The target is a DUF192 domain-containing protein from Alteromonadaceae.

Target sequence: MKRVVHQSLGLCIALLLFACSGHAQQDVSFESATVTMAGNTYQVEFAKSFEQRARGLMFRETLCSDCGMLFHFTPPKRAGMWMKNTLIPLDVAFIDEQGVITDIKPLQPHDLTSVSASQTVSYALEMNQGWFATHNIQEGDQIIINHE

Starting minibinder sequence: MTEEEITEEIIESVVENLKEIFKIAKEEGKDIIQATYTDDEGKEHLLTFIIGGHMADIILIVILENGESIYFLKNGIVYYNNKFTDYDYEYEEE

Predicted structure:
Amino acid sequence: MKRVVHQSLGLCIALLLFACSGHAQQDVSFESATVTMAGNTYQVEFAKSFEQRARGLMFRETLCSDCGMLFHFTPPKRAGMWMKNTLIPLDVAFIDEQGVITDIKPLQPHDLTSVSASQTVSYALEMNQGWFATHNIQEGDQIIINHE
Amino acid sequence: MTEEEITEEIIESVVENLKEIFKIAKEEGKDIIQATYTDDEGKEHLLTFIIGGHMADIILIVILENGESIYFLKNGIVYYNNKFTDYDYEYEEE
Repeated sequence: MKRVVHQSLGLCIALLLFACSGHAQQDVSFESATVTMAGNTYQVEFAKSFEQRARGLMFRETLCSDCGMLFHFTPPKRAGMWMKNTLIPLDVAFIDEQGVITDIKPLQPHDLTSVSASQTVSYALEMNQGWFATHNIQEGDQIIINHE
Repeated sequence: MTEEEITEEIIESVVENLKEIFKIAKEEGKDIIQATYTDDEGKEHLLTFIIGGHMADIILIVILENGESIYFLKNGIVYYNNKFTDYDYEYEEE
């Protein structure tokens, strides 16, 4: 359903330069999932709801060495990721419905360029930049995902 | 006014001012800016704008005083309170 825009009065945009250094976005909690890659199982944060995926790893200053976030797209789609407000260098693996990694792409902090899956995928897995290469995980690898 | 009616007016006002919001954010070099909305009763409501989200189809997040968030998407769709609503706005990529 398309809503026609009505003229609305009263919006005033003001810059509050010292209002608050801690931006108070509503708390978003993440569930947990496991991912088995090359015979090792890792526990990662799991973003399944729209709000969880919209937040992602934004505003995080650190991410532990084997920590990451798994995104679930229902229905599957050609997902795109931005690094706006994301402070940690990341790599993203896009994963199809069968658990096969279709692409691994770098994500640079504050890069305005979107990074998209090359095809329709069911998942994206974000890890610290360099993590997949260090662990010899590459495109075409099958991984096992459990998020129940 | 009900909270839902006020929220609808806020969404419509943001839609009307999208280009100005992005212009100010770009001119200030900031991904987070604040605004006030004054309702018909003269009450001010503080809004926080985050330019973009982690998913590339999100162009603006508006955080309300109660902590709830309104998500504006590239294709004119707004997500709020588990509901997607199509509005008549356009977003042009840089």

All structures and outcomes here are computational predictions, and none was confirmed by experiment.

## Candidate 1: I51F

What I51F did to predicted binding was strengthen it. In the binder's second strand, Ile51 had only grazed target Lys84 and Asn85, and Phe51 grazed Lys84 alone. Binder contacts with target Leu11, Ala14 and Leu15 were also lost, so the contacts did not explain the gain. I51F was carried forward as the incumbent.

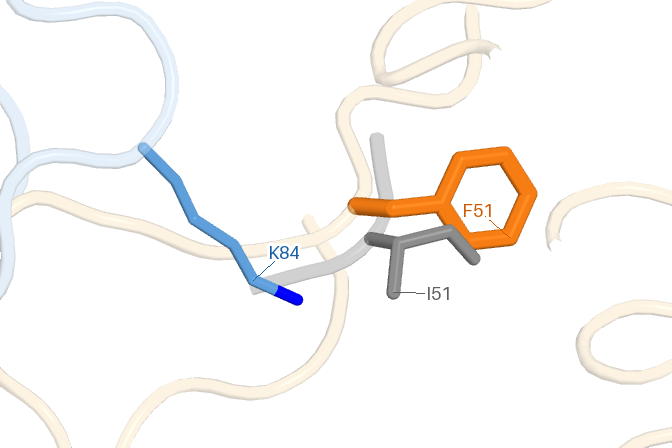
I51F beside target Lys84, with the old side chain in gray, the new one in orange and the target in blue. The close-ups each come from a single predicted structure, whose polar contacts are dashed; the text goes by what most predictions agree on, which may be fewer bonds.

## Candidate 2: E28D

With E28D, predicted binding deteriorated against the incumbent. Glu28, in the binder's first helix, had rested against target Leu17, whereas Asp28 only brushed target Leu15. Aspartate keeps the charge but is one carbon shorter, which suggests a loss of reach. Glu28 stayed.

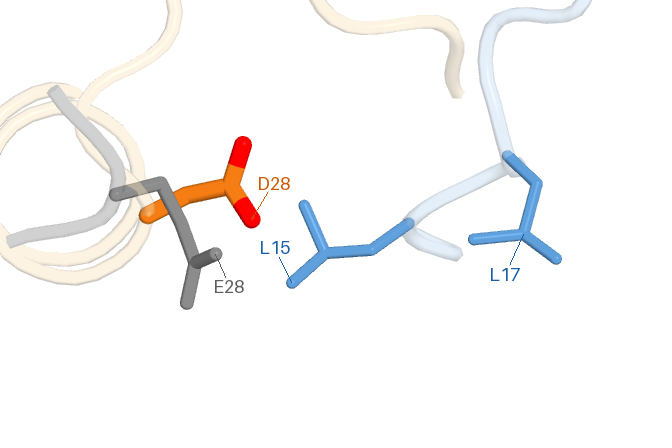
E28D with target Leu15 and Leu17.

## Candidate 3: G52Y

Given G52Y, the binder was predicted to bind more strongly. Its loop residue Gly52 had made only glancing contacts. Tyr52 lay against target Trp82, Lys84 and Leu112, and its backbone hydrogen-bonded to target Asn85. The ring probably covered nonpolar surface that glycine left exposed.

Other contacts shifted too: binder Thr36 gained a backbone hydrogen bond with target Cys12, for example, while binder Gly53 lost one to target Trp82. I51F/G52Y became the incumbent.

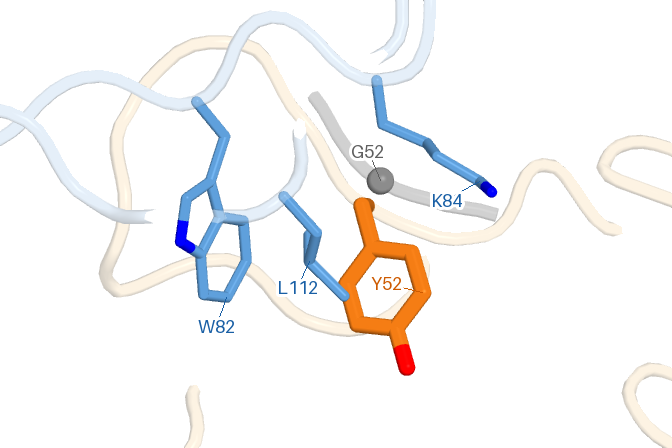
G52Y with target Trp82, Lys84 and Leu112.

## Candidate 4: T36M

T36M left predicted binding about as it was. Thr36, in the binder's first strand, had hydrogen-bonded to the backbone of target Cys12 through both its backbone and its side chain. Met36 merely skimmed target Cys12 and Ile13, so those bonds apparently contributed little. The substitution was not kept.

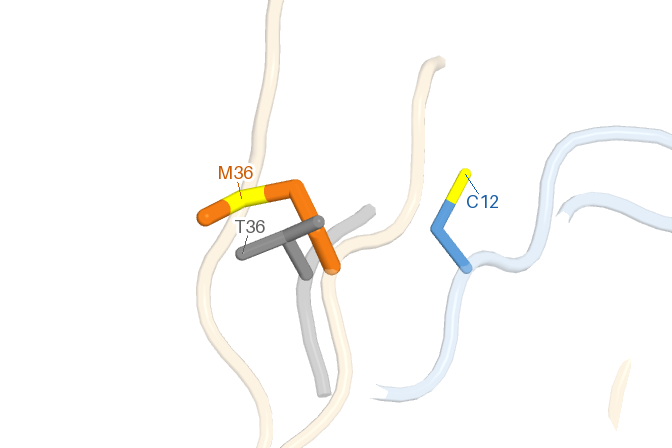
T36M with target Cys12.

## Candidate 5: A56T

With A56T, modelled binding held steady against the incumbent. Like alanine, Thr56 in the binder's loop formed a backbone hydrogen bond with target Gly80 and sat against Gly80, Met81 and Trp82. It added a hydrogen bond to the Gly80 backbone and reached target Ser114, while binder His54 lost its bond to target Thr86. These changes may have cancelled out, and Ala56 stayed.

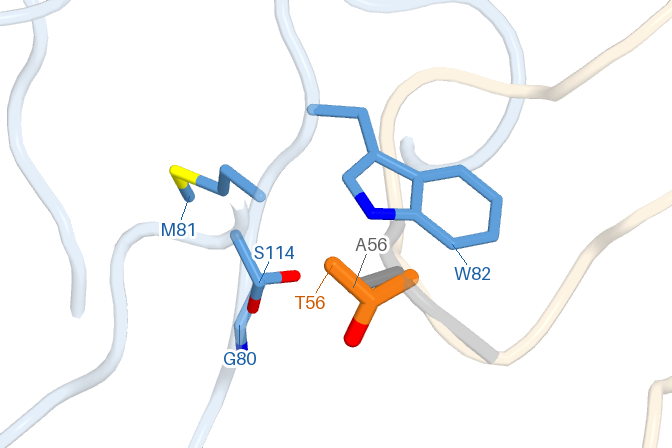
A56T with target Gly80, Met81, Trp82 and Ser114.

## Candidate 6: Y52H

Carrying Y52H, the binder was expected to bind about as strongly as before. His52 preserved the contacts with target Trp82, Lys84 and Leu112 and the backbone bond to Asn85, suggesting that a smaller ring could serve. New hydrogen bonds from binder Ser69 and Tyr71 to target Gln25 brought no evident benefit. Tyr52 stayed.

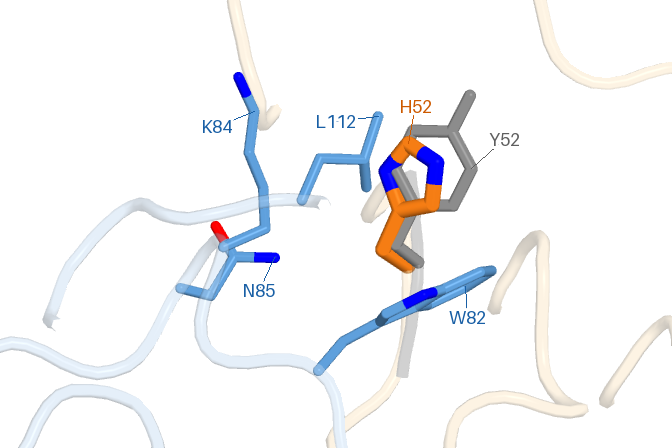
Y52H with target Trp82, Lys84, Asn85 and Leu112.

## Candidate 7: Y71Q

What Y71Q did to predicted binding was weaken it sharply. Tyr71, in the binder's fourth strand, had covered Phe50, Glu51 and Ala54 on a target helix. The variant could not be placed reliably, leaving its contacts unknown. A flexible amide was probably a poor replacement for a broad aromatic face, and the substitution was dropped.

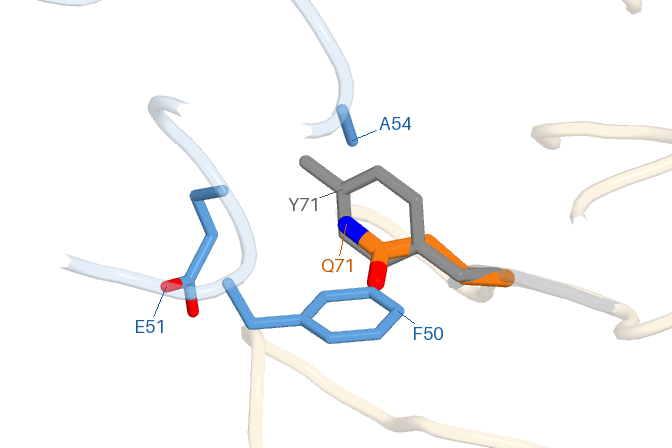
Y71Q laid onto the incumbent's pose, with target Phe50, Glu51 and Ala54.

## Candidate 8: G53Q

With G53Q, predicted binding fell far below the incumbent's. Binder Gly53 had sat in the loop, lightly touching target Ala54, Met58 and Trp82, and no trustworthy complex emerged with glutamine. The site may lack room for the side chain, or the loop may need backbone angles that favor glycine. Gly53 stayed.

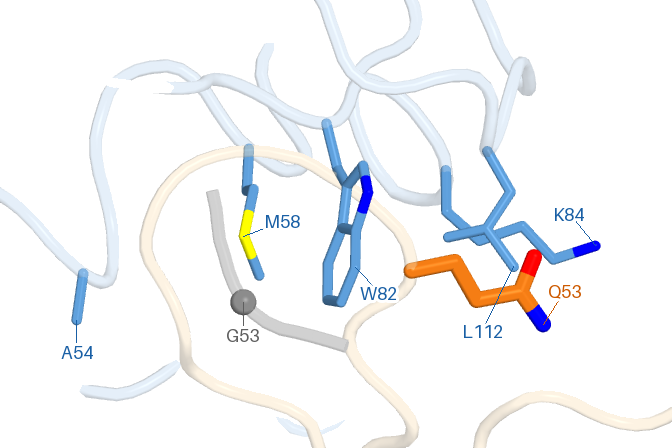
G53Q laid onto the incumbent's pose, with target Ala54, Met58, Trp82, Lys84 and Leu112.

## Candidate 9: Y52F

Given Y52F, the binder was predicted to bind about as well as the incumbent. Phe52 met the same target residues, Trp82, Lys84 and Leu112, and kept the backbone bond to Asn85, so the tyrosine hydroxyl appeared dispensable. Binder His54 gained contact with target Thr86, and binder Ile59 lost contact with target Trp82. Tyr52 was retained.

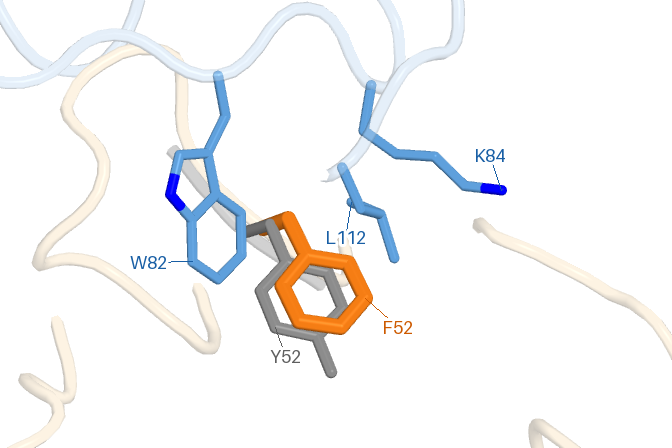
Y52F with target Trp82, Lys84 and Leu112.

## Candidate 10: H54L

The effect of H54L on predicted binding was to weaken it greatly. In the binder's loop, His54 had nestled among target Gly56, Met58, Phe71 and Glu126. Its backbone paired with those of target Ala54 and Trp82, while its ring hydrogen-bonded to target Thr86, Glu126 and the Trp82 backbone.

The leucine variant had no dependable placement. Its side chain cannot form hydrogen bonds, so it probably left those polar partners unsatisfied. His54 stayed.

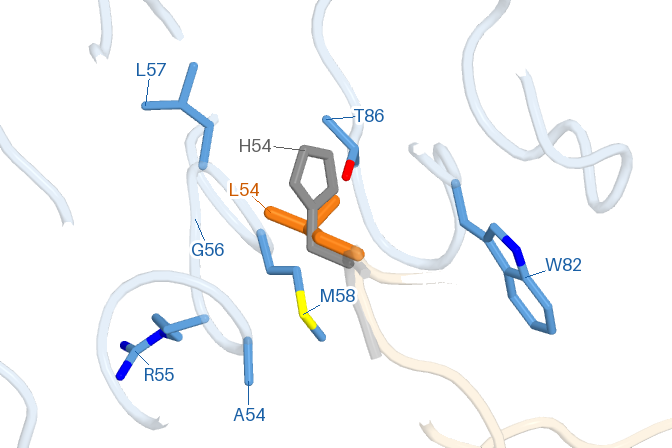
H54L with target Ala54, Arg55, Gly56, Leu57, Met58, Trp82 and Thr86.

## Candidate 11: E28L

With E28L, computed binding stayed level with the incumbent's. Binder Glu28 by now leaned on target Leu15, and Leu28 did the same. Taken with E28D, this suggested that nonpolar contact mattered more here than charge. The substitution was not kept.

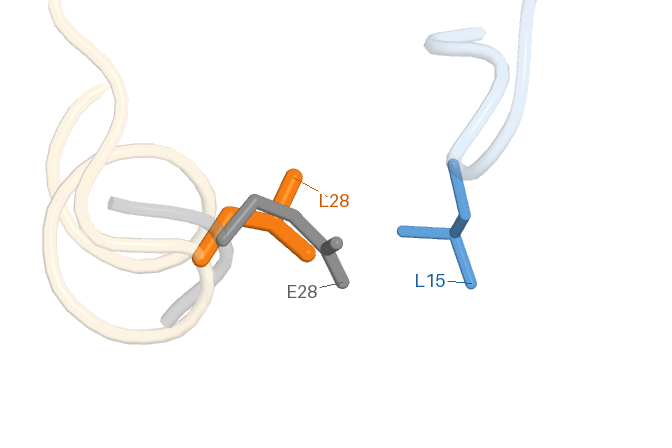
E28L with target Leu15.

## Candidate 12: D31I

Carrying D31I, the binder was expected to bind far less strongly. Asp31, in the loop after the binder's first helix, had lain against target Lys84 and formed a salt bridge with it. The variant's position on the target was uncertain, but isoleucine's inability to pair with that charge was a likely cause. Asp31 stayed.

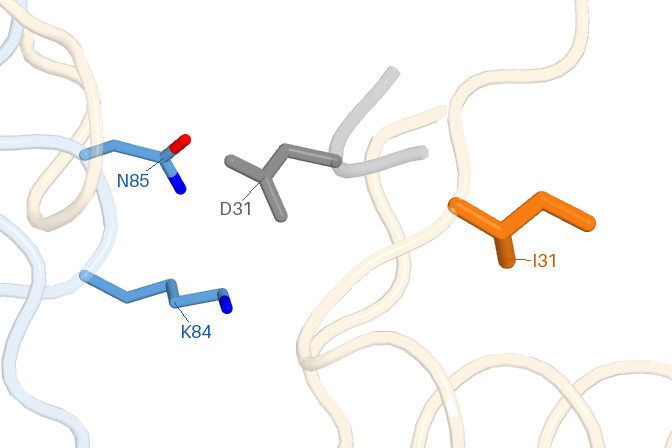
D31I laid onto the incumbent's pose, with target Lys84 and Asn85.

## Candidate 13: I58S

What I58S did to modelled binding was weaken it severely. The binder's loop residue Ile58 had pressed against target Phe50 and Ala54, the patch also covered by binder Tyr71. No reliable complex was obtained with serine, which was presumably too small and polar for this hydrophobic surface. Ile58 stayed.

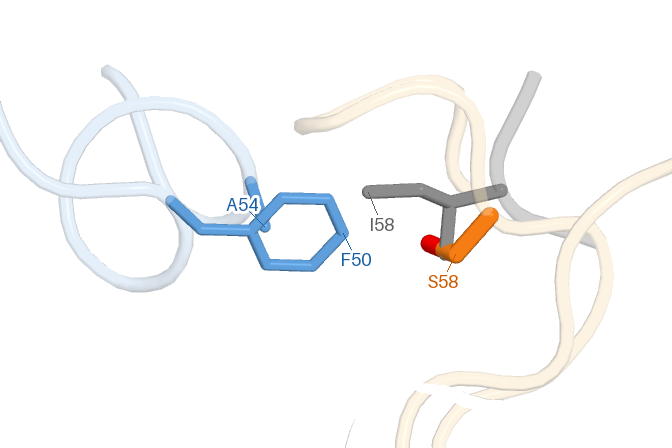
I58S laid onto the incumbent's pose, with target Phe50 and Ala54.

## Candidate 14: A56Y

With A56Y, predicted binding declined relative to the incumbent. Binder Tyr56 kept the backbone bond with target Gly80 and the contacts with Gly80 and Trp82, but exchanged target Met81 for Ser114. Since threonine had been tolerated, the ring may have been too bulky for the loop to seat closely. Ala56 was retained.

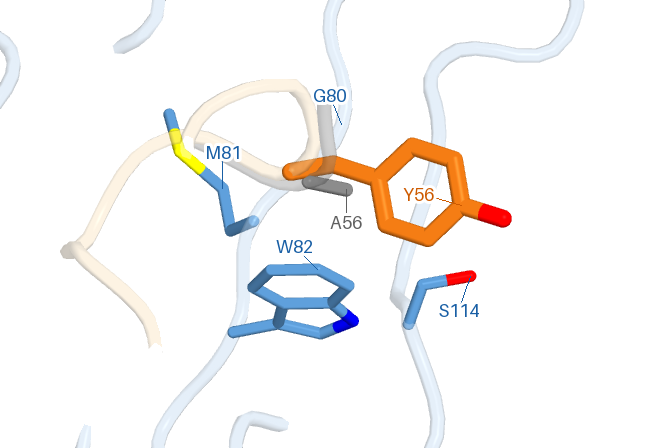
A56Y with target Gly80, Met81, Trp82 and Ser114.

## Candidate 15: N17H

Given N17H, the binder was predicted to bind more strongly. Asn17, in its first helix, had hydrogen-bonded to target Ser8, whereas His17 made no persistent target contact, so local contacts did not explain the gain.

Elsewhere, binder Gly53 regained its backbone bond to target Trp82 and binder His54 met target Met81, while binder Ala35, Thr36 and Tyr37 lost contacts with target Ile13, Cys12 and Gly10. The benefit may have come indirectly, through better seating of the loop. N17H/I51F/G52Y became the incumbent.

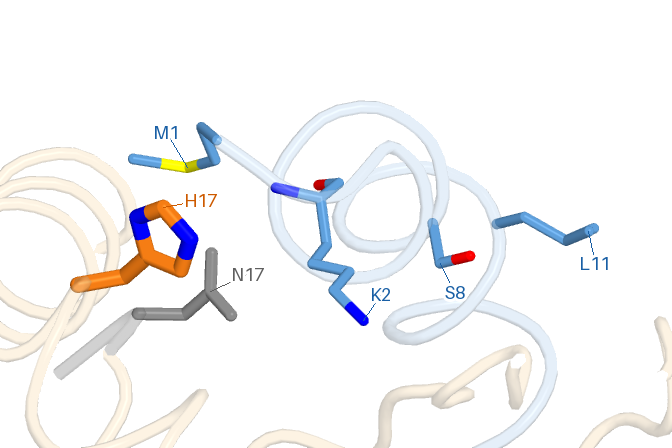
N17H with target Met1, Lys2, Ser8 and Leu11.

## Candidate 16: D31N

The effect of D31N on predicted binding was to weaken it greatly. Binder Asn31 still touched target Lys84, but a hydrogen bond replaced the salt bridge, and binder His54 lost contact with target Met81. Asparagine is nearly the same size as aspartate, so this result, together with D31I, pointed to the negative charge as the important feature. Asp31 stayed.

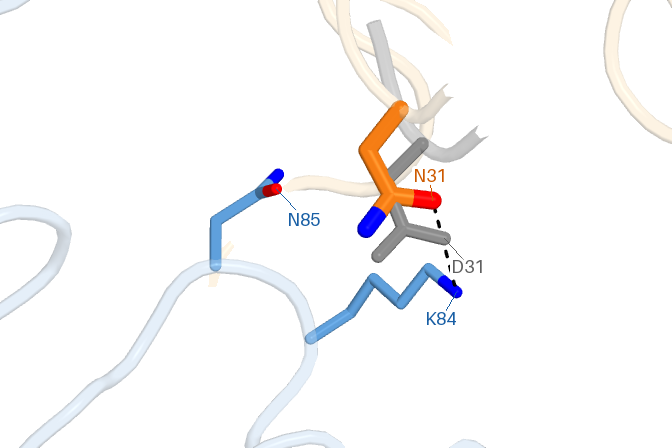
D31N with target Lys84 and Asn85.

## Candidate 17: G53R

With G53R, computed binding deteriorated steeply against the incumbent. The backbone of binder Gly53 had hydrogen-bonded to target Trp82, and the arginine variant could not be positioned with confidence. As with glutamine, crowding or backbone strain was a plausible cause. Gly53 was retained.

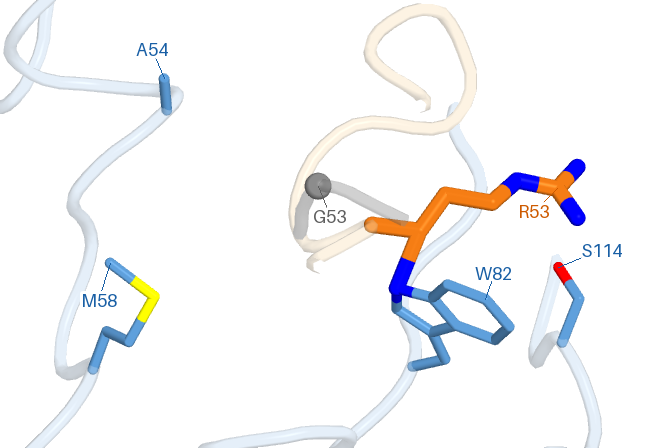
G53R laid onto the incumbent's pose, with target Ala54, Met58, Trp82 and Ser114.

## Candidate 18: Y71L

Carrying Y71L, the binder was expected to bind much more weakly. Binder Tyr71 had spanned target Phe50, Glu51 and Ala54, and the variant's complex was too uncertain to interpret. With leucine faring as poorly as glutamine, hydrophobicity alone seemed unable to replace tyrosine's reach and flat ring. Tyr71 stayed.

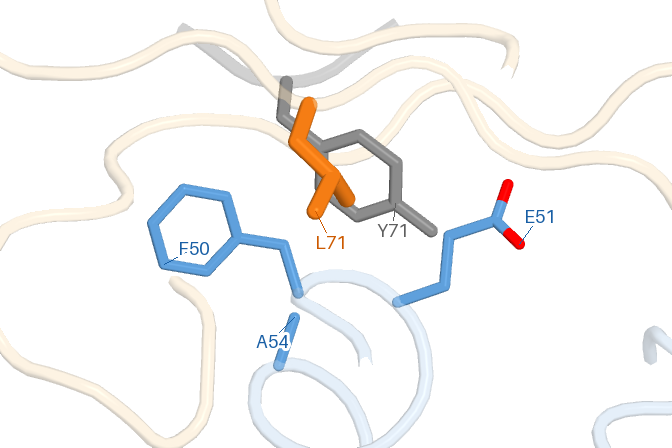
Y71L laid onto the incumbent's pose, with target Phe50, Glu51 and Ala54.

## The resulting design

The best design was N17H/I51F/G52Y. It was predicted to bind far better than the starting minibinder, and its interface was modelled with confidence.

Final sequence: MTEEEITEEIIESVVEHLKEIFKIAKEEGKDIIQATYTDDEGKEHLLTFIFYGHMADIILIVILENGESIYFLKNGIVYYNNKFTDYDYEYEEE

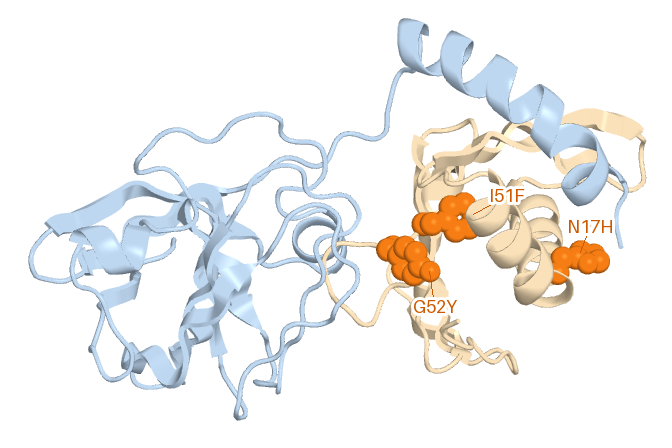
The whole final complex, with the target in pale blue, the binder in pale orange and the side chains of N17H/I51F/G52Y as orange spheres.

## What the target wants

The predictions favored an interface centered on binder loop residues 52 to 58. Position 52 suited an aromatic ring against target Trp82, Lys84 and Leu112, with tyrosine, phenylalanine and histidine about equal. Glycine was favored at 53, histidine at 54 for its hydrogen bonds to target Trp82, Thr86 and Glu126, and a small residue such as alanine or threonine at 56. Binder Met55 contacted target Phe71, Phe73 and Met81, and binder Asp57 paired with target Lys77, but neither was varied.

Two further sites supported the loop. Target Lys84 favored a negative charge at binder position 31, and the target helix around Phe50 and Ala54 favored the binder's hydrophobic Ile58 and aromatic Tyr71. Binder His17 and Phe51 each improved predicted binding for unclear reasons. Contacts with the target's N-terminal segment came and went, making them a doubtful basis for design.

On the binder, the predictions argued against neutralizing Asp31, placing a long side chain at 53, replacing His54 with a nonpolar residue, making 58 small and polar, or removing the ring at 71. A bulky ring at 56 and shortening Glu28 to aspartate carried smaller but clear predicted penalties.